Biochemist: How does a small helical protein grip a sheet where greasy side chains lie among arginines and a lysine? The target is a pyridoxamine 5'-phosphate oxidase-related FMN-binding protein from Thermomonospora.

Target: MPSSLTVPDRFPAAADAPRRRIQRLRSAESLRLAGTSPLGRLVFNLYGVPTIRPVNHIVEGEDIIFRTHGDSAVVEALGTGEMLVAYEVDHFDLDARLGWSVVINGTARRVLDVREAARYLALTDPWLDNGRDKNYVIRIRPKLVFGFQVVPDEE

Starting 87-residue minibinder: MTEEERARLEVLDLARQFLREWDRFYDMRDAGSSRADLDAVRAEMTRLYNAVRREIRDNPFFSSDALKWQLQSILDEARDFLARPDR

Folding the sequences together gives this model.
């Protein structure tokens, strides 16, 4: 142990703070938590360039739903088909240093069925003034859901 | 769909099967299932773990693909769990 009289440990936080551990979340709990936080990060390729966009989403059933503009990077990358994407949602209490993170790999596509799209438009947050501009509904169908939480290590 | 996209979707489905067995282990443990039943799920988890590991190691589409590293992170967490399944 270094001498405490000459150079105090300048990194004592780990010794003073409760220990933390990472625990995997069940896939269903991961999706439920993702639904409790409305902001996510969509990751996709646009012309070979990794691209990330924050979006406001809902979770319906097992699917991630969000609205976007017709001229957005997401719509440009998607075209008329499907694309493999990643989607991340988290929430951390920085004071407690606890929280959770969920990463979803899945296929994104535009919802083309008129009734289904209208239903999703009604479910999404209308406080965005440009509802007319954000009338493209995108659905991510998860293929892999991996979540973890940071919990106190009380064992 | 490109060959690379197909390979990614196939390995993601395999990883999904692994995570389903992991969830099943949690459910059975919480329900008080027998040691023999838990061991059977652990064996299936191990089989799927190895299948994902082989796919990302051996399939040339993943030699420089970011999905390999993401799945490797999941496999590392799974290895820690399989060493201590009672937690």
């Amino acid at each position: 142990m270094p001498s405490s009289l000459t150079v105090p440990d300048r990194f004592p936080a780990a010794a003073d703070a409760p220990r933390r551990r990472i625990q995997r979340l069940r896939s269903a709990e991961s999706l439920r938590l993702a639904g409790t936080s409305p902001l996510g990060r969509l990751v996709f390729n646009l012309y070979g360039v990794p691209t990330i966009r924050p979006v406001n989403h809902i979770v319906e059933g097992e699917d991630i739903i969000f609205r976007t503009h017709g001229d957005s990077a997401v719509v440009e990358a998607l075209g008329t088909g499907e694309m493999l994407v990643a989607y991340e949602v988290d929430h951390f209490d920085l004071d407690a240093r606890l929280g959770w993170s969920v990463v979803i790999n899945g296929t994104a596509r535009r919802v083309l069925d008129v009734r289904e799209a209208a239903r999703y438009l009604a479910l999404t947050d209308p406080w965005l003034d440009n509802g007319r501009d954000k009338n493209y509904v995108i659905r991510i169908r998860p293929k892999l859901v991996f979540g973890f939480q940071v919990v106190p290590d009380e064992e | 769909m490109t060959e690379e996209e197909r390979a990614r979707l196939e390995v993601l489905d395999l990883a999904r099967q692994f995570l389903r067995e992991w969830d099943r282990f949690y459910d059975m443990r919480d329900a008080g299932s027998s040691r023999a039943d838990l061991d059977a799920v652990r064996a299936e988890m191990t089989r799927l773990y190895n299948a994902v590991r082989r796919e990302i190691r051996d399939n040339p589409f993943f030699s420089s693909d970011a999905l390999k590293w993401q799945l490797q992170s999941i496999l590392d967490e799974a290895r820690d769990f399989l060493a201590r399944p009672d937690r």

Structural biologist: It presents helices 1 and 3 to that surface. Every structure and outcome I describe is computed, without experimental confirmation. Substitutions are always in the binder, and each variant is compared with the template, the best design so far.

Biochemist: Should I prioritize L19Q, Y49H and Q70T?

Structural biologist: No, predicted binding falls sharply. In the template, L19 on helix 1 rests against target R24, L144 and F146, Q70 on helix 3 hydrogen-bonds to target N105, and Y49 makes no lasting contact. The variant cannot be placed reliably. A polar amide may suit L19's greasy surroundings poorly, but that substitution isn't isolated.

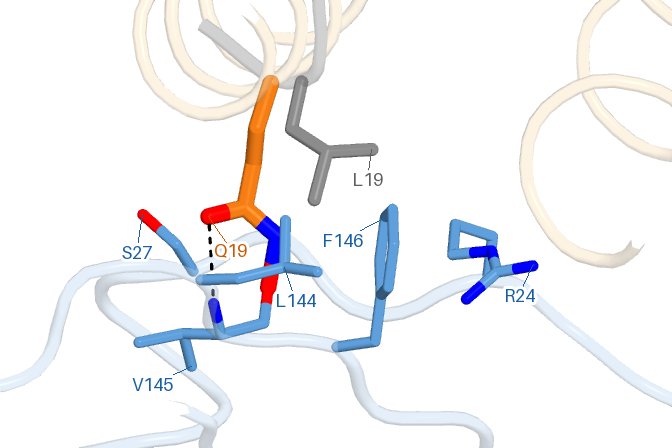
L19Q near target R24, L144 and F146, with the old side chain gray, the new one orange and target residues blue. Dashes in these pictures mark polar contacts in a single prediction; the text follows the consensus of the predictions, so the two can differ.

Biochemist: Is the L12F, L19F, D23E variant a stronger binder?

Structural biologist: No, it's predicted to be much weaker, with no dependable docking. On helix 1, L12 normally nestles among target L84, N105, K143 and L144, while D23 pairs with target R24 and hydrogen-bonds to target S27. All three replacements are larger, so crowding is plausible.

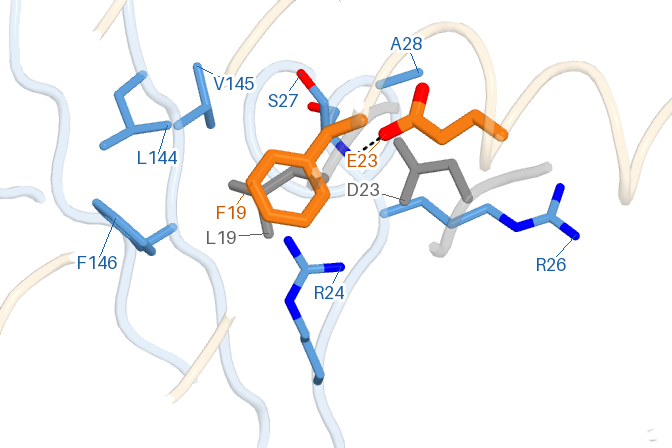
D23E and L19F near target R24, R26, S27, L144 and F146.

Biochemist: Do Y26D, V52I and W69F make a better binder?

Structural biologist: No, the prediction is about the same, so the template stays. Binder D26 keeps tyrosine's contacts with target R26 and adds a salt bridge to target R24. Binder R29 now approaches target R26, and repulsion may offset the gain. Positions 52 and 69 remain outside the interface.

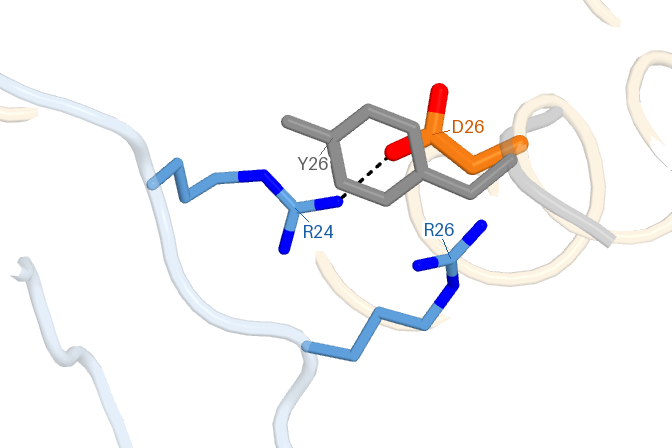
Y26D beside target R24 and R26.

Biochemist: I'm considering ordering Y26N, D27R and D30A. Better or worse than the template?

Structural biologist: Far worse; expected binding drops, and no convincing complex emerges. D27 and D30 on helix 1 both form salt bridges with target R26, which binder Y26 also touches. Removing one negative charge and reversing the other probably makes that arginine unwelcome.

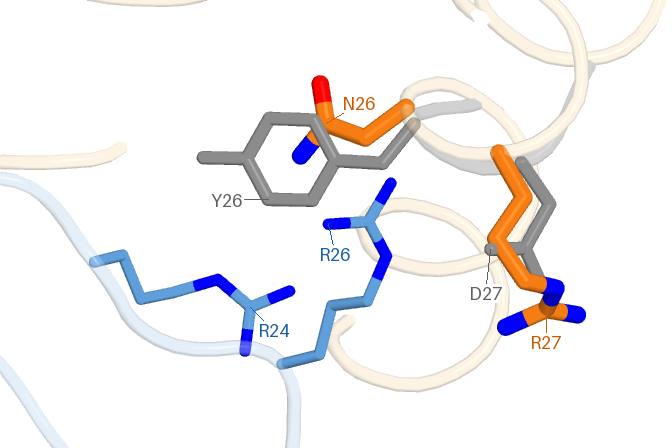
D27R and Y26N laid onto the template's pose, near target R24 and R26.

Biochemist: Are L9N, L12K and R87F likely to reinforce the interaction?

Structural biologist: No, they're predicted to undermine it badly, leaving the binder's placement uncertain. Both leucines pack against target K143 in the template, whereas loop residue R87 has no regular partner. Lysine at 12 could sacrifice hydrophobic packing and repel that target lysine.

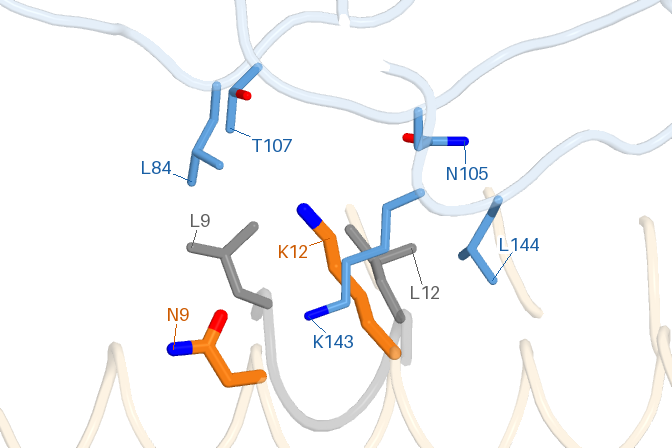
L12K and L9N near target L84, N105, K143 and L144.

Biochemist: Describe the consequence of Y26E, R29Y and E77F.

Structural biologist: Improvement, as modelled, and this becomes the template. On helix 3, F77 keeps glutamate's contact with target F146 and also reaches target I22, plausibly a better hydrophobic match. E26 forms salt bridges with target R24 and R26. Y29 makes no steady contact but removes a nearby positive charge. The contributions can't be separated.

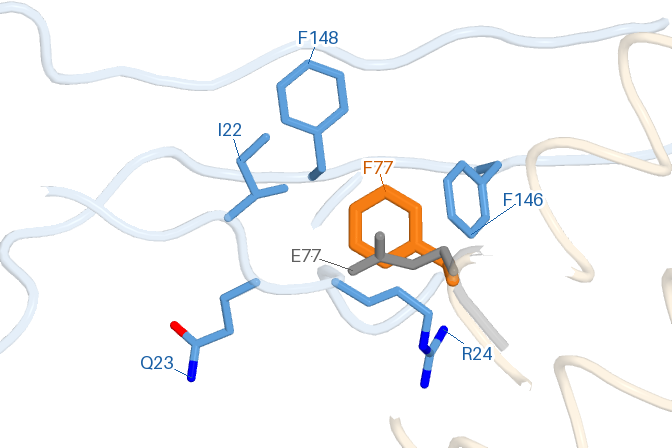
E77F near target I22, F146 and F148.

Biochemist: Do A15S, L19I and E26N deserve priority?

Structural biologist: Not particularly; predicted binding is essentially unchanged, and the template stays. On helix 1, S15 touches target L144 as alanine does, while I19 keeps target F146 but loses target L144. N26 retains a backbone hydrogen bond to target R26 without either salt bridge, suggesting those bridges are dispensable here.

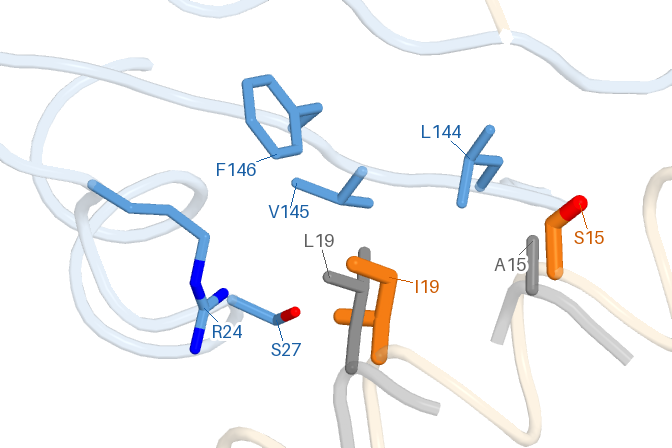
L19I and A15S near target L144, V145 and F146.

Biochemist: Is the L19Q, P60R, R79G variant stronger?

Structural biologist: No, it's computed to be weaker. Q19 trades packing against target L144 and F146 for a hydrogen bond to the target's V145 backbone, perhaps a poor exchange. Binder E26 also loses its bridge to target R26. Positions 60 and 79 stay off the interface, though glycine could destabilize helix 3.

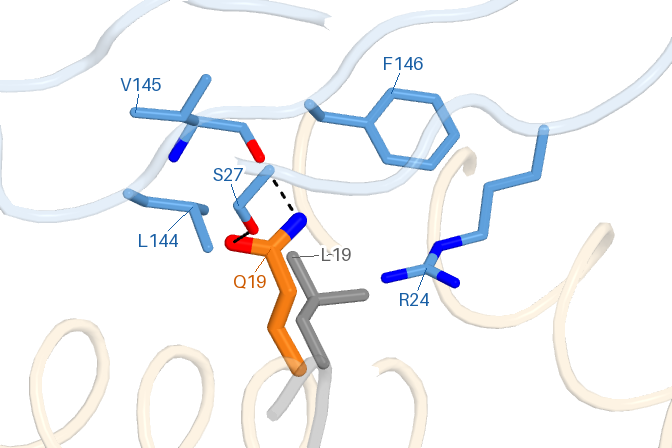
L19Q beside target L144, V145 and F146.

Biochemist: Do R8G, I74L and F77K improve the binder?

Structural biologist: No, they make it far worse in the prediction, with no trustworthy bound arrangement. In the template, R8 leans on target L84, I74 on target F146, and F77 on target I22 and F146. Glycine removes a packing side chain, leucine reshapes another, and lysine brings charge to a greasy patch; any could contribute.

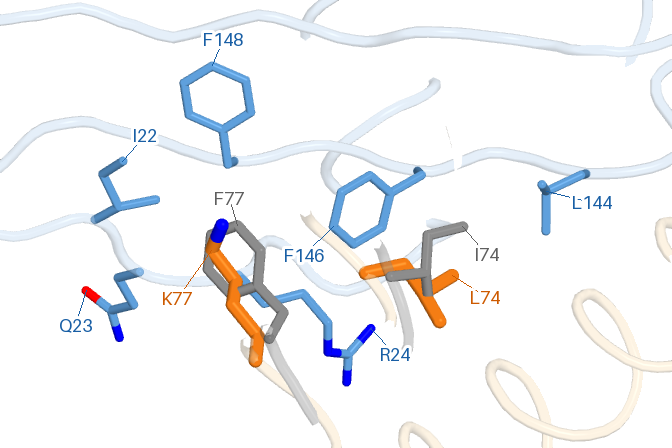
F77K and I74L near target I22, L144, F146 and F148.

Biochemist: If I order L12Y, R16D and D23S, should I expect better or worse binding?

Structural biologist: Expect much worse. Y12 keeps target N105 and L144 but loses target L84 and K143. D16 gives up arginine's hydrogen bond to the target's K143 backbone and only grazes that lysine, despite the complementary charge. S23 replaces the salt bridge to target R24 with a hydrogen bond and lets go of target R26 and S27. New packing by binder E5 and L9 apparently doesn't compensate.

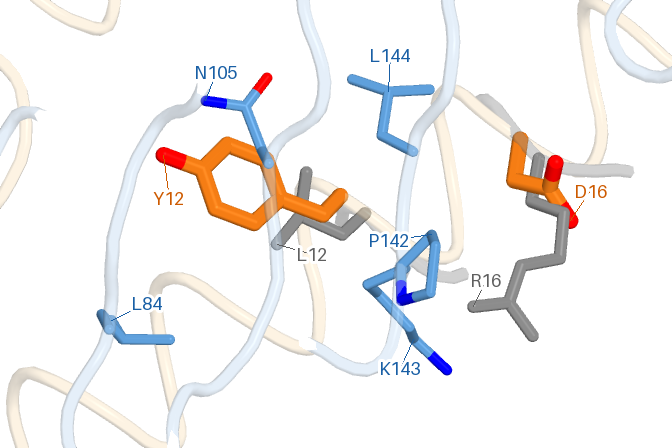
L12Y and R16D near target L84, N105, K143 and L144.

Biochemist: Is the interaction likely to be reinforced by L19V, E26D and D30N?

Structural biologist: No, it's predicted to stay much as it is, so the template stands. The smaller V19 only brushes target L144 and F146, while binder W22 gains packing on that phenylalanine, possibly compensating. D26 still pairs with target R24, but positions 26 and 30 both lose their bridges to target R26, so some acids seem redundant.

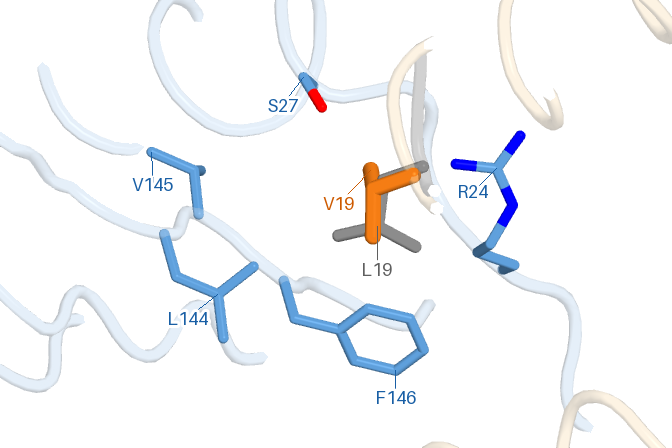
L19V near target R24, L144 and F146.

Biochemist: A verdict on S33A, T46V and A66V?

Structural biologist: Improvement, by prediction, and all three carry forward. They sit in a loop, helix 2 and helix 3 respectively, and none consistently touches the target before or after. The contacts don't explain this gain.

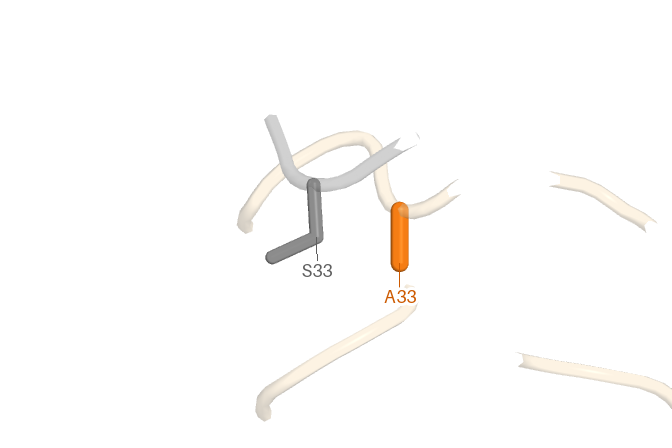
S33A, with no target residue close enough to draw.

Biochemist: Should I put L67K, I74E and F77Y high on my list?

Structural biologist: No, modelled binding falls steeply. K67 loses leucine's faint contact with target N105, and binder Q70 loses its hydrogen bond there. E74 still meets target F146, but with a charged group. Y77 leaves target I22, F146 and F148 to hydrogen-bond with the target's R24 backbone. This face of helix 3 probably needs to stay greasy.

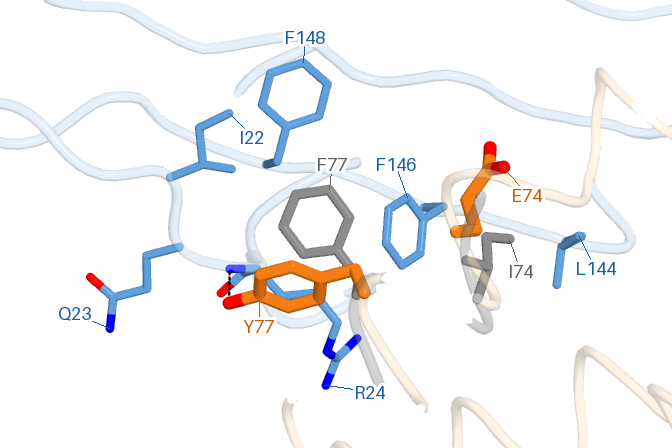
F77Y and I74E near target I22, R24, F146 and F148.

Biochemist: Do W22Y, D30E and F77Q give a stronger binder?

Structural biologist: No, a far weaker one is predicted, and the binder shifts on the target. Y22 preserves packing against target R24, but E30 loses the bridge to target R26. Q77 retains target F146 while losing target I22 and F148, again suggesting that phenylalanine's broad nonpolar contact matters.

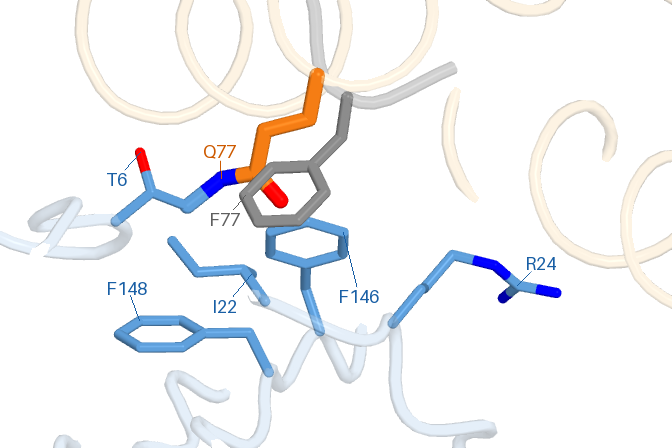
F77Q near target I22, F146 and F148.

Biochemist: Do L9D, S34P and Q70T make it a better binder?

Structural biologist: Yes, they're predicted to, giving a new template. T70 keeps the hydrogen bond to target N105 and adds packing against target V103 and N105, as might suit a side chain bearing both hydroxyl and methyl groups. Binder V66 now engages target V85 and N105, and R16 bonds to the target's K143 backbone, though L12 and L19 lose some packing. D9 drops leucine's marginal contacts, and loop residue P34 has none. Q70T also appears in an earlier, much poorer variant, so it guarantees nothing.

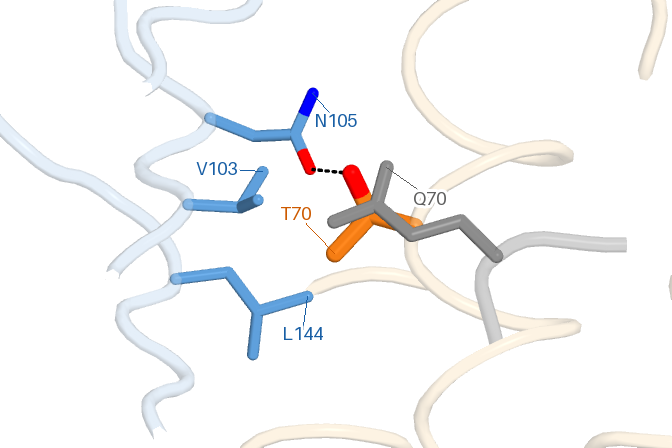
Q70T near target V103, N105 and L144.

Biochemist: Would L19Q, F62G and R84E bind better or worse than the template?

Structural biologist: Much worse; computed binding drops. Q19 touches the target more than leucine now does, including a hydrogen bond to its V145 backbone, but burying an amide may be costly. In the loops, E84 loses arginine's hydrogen bond to the target's I22 backbone, and G62, off the interface, might loosen the fold. Binder D23 and E26 also lose their bridges to target R26.

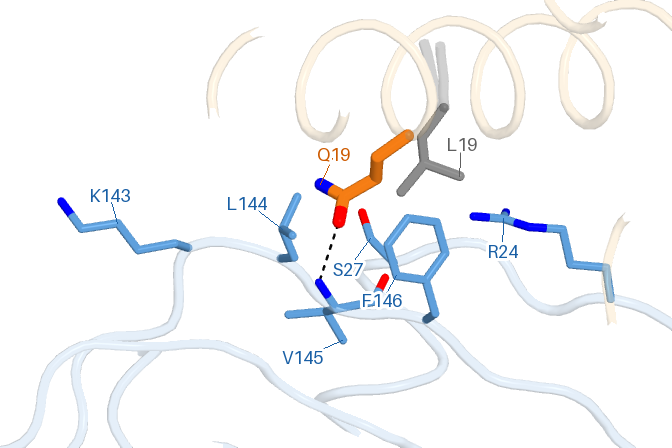
L19Q among target S27, L144, V145 and F146.

Biochemist: Which design comes out best?

Structural biologist: The one carrying L9D, Y26E, R29Y, S33A, S34P, T46V, A66V, Q70T and E77F. Its interface is confidently modelled, and its predicted binding is far better than the starting design's.

Final sequence: MTEEERARDEVLDLARQFLREWDRFEDMYDAGAPRADLDAVRAEMVRLYNAVRREIRDNPFFSSDVLKWTLQSILDFARDFLARPDR

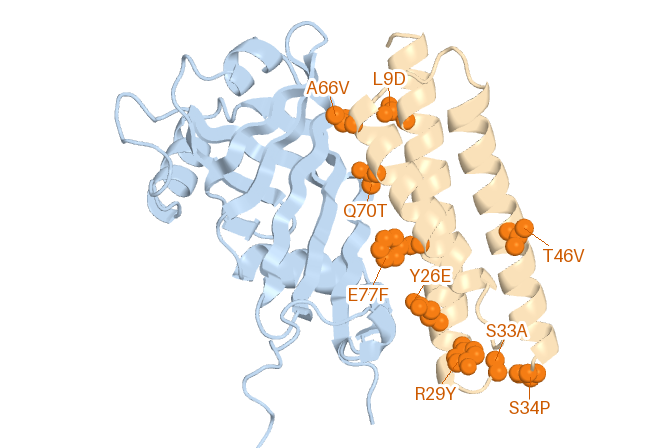
The final complex, with the target pale blue, the binder pale orange and side chains that differ from the start as orange spheres.

Biochemist: So what does this target want from a binder?

Structural biologist: The predictions favor a largely nonpolar face on helix 3: phenylalanine at 77 against target I22, F146 and F148, isoleucine at 74 against target L144 and F146, and V66, L67 and T70 around target N105. On helix 1, they favor leucine at 12 and a small residue at 15 beside target L144, an aliphatic residue at 19, and R16 reaching the target backbone. Acids at 23 and 27 meet the target's R24 and R26 pair, while those at 26 and 30 seem more negotiable.

They disfavor aromatics or lysine at 12, glutamine or phenylalanine at 19, positive charge at 27, and polar groups at 74 or 77. Since the substitutions come in groups, each single-position preference remains an inference.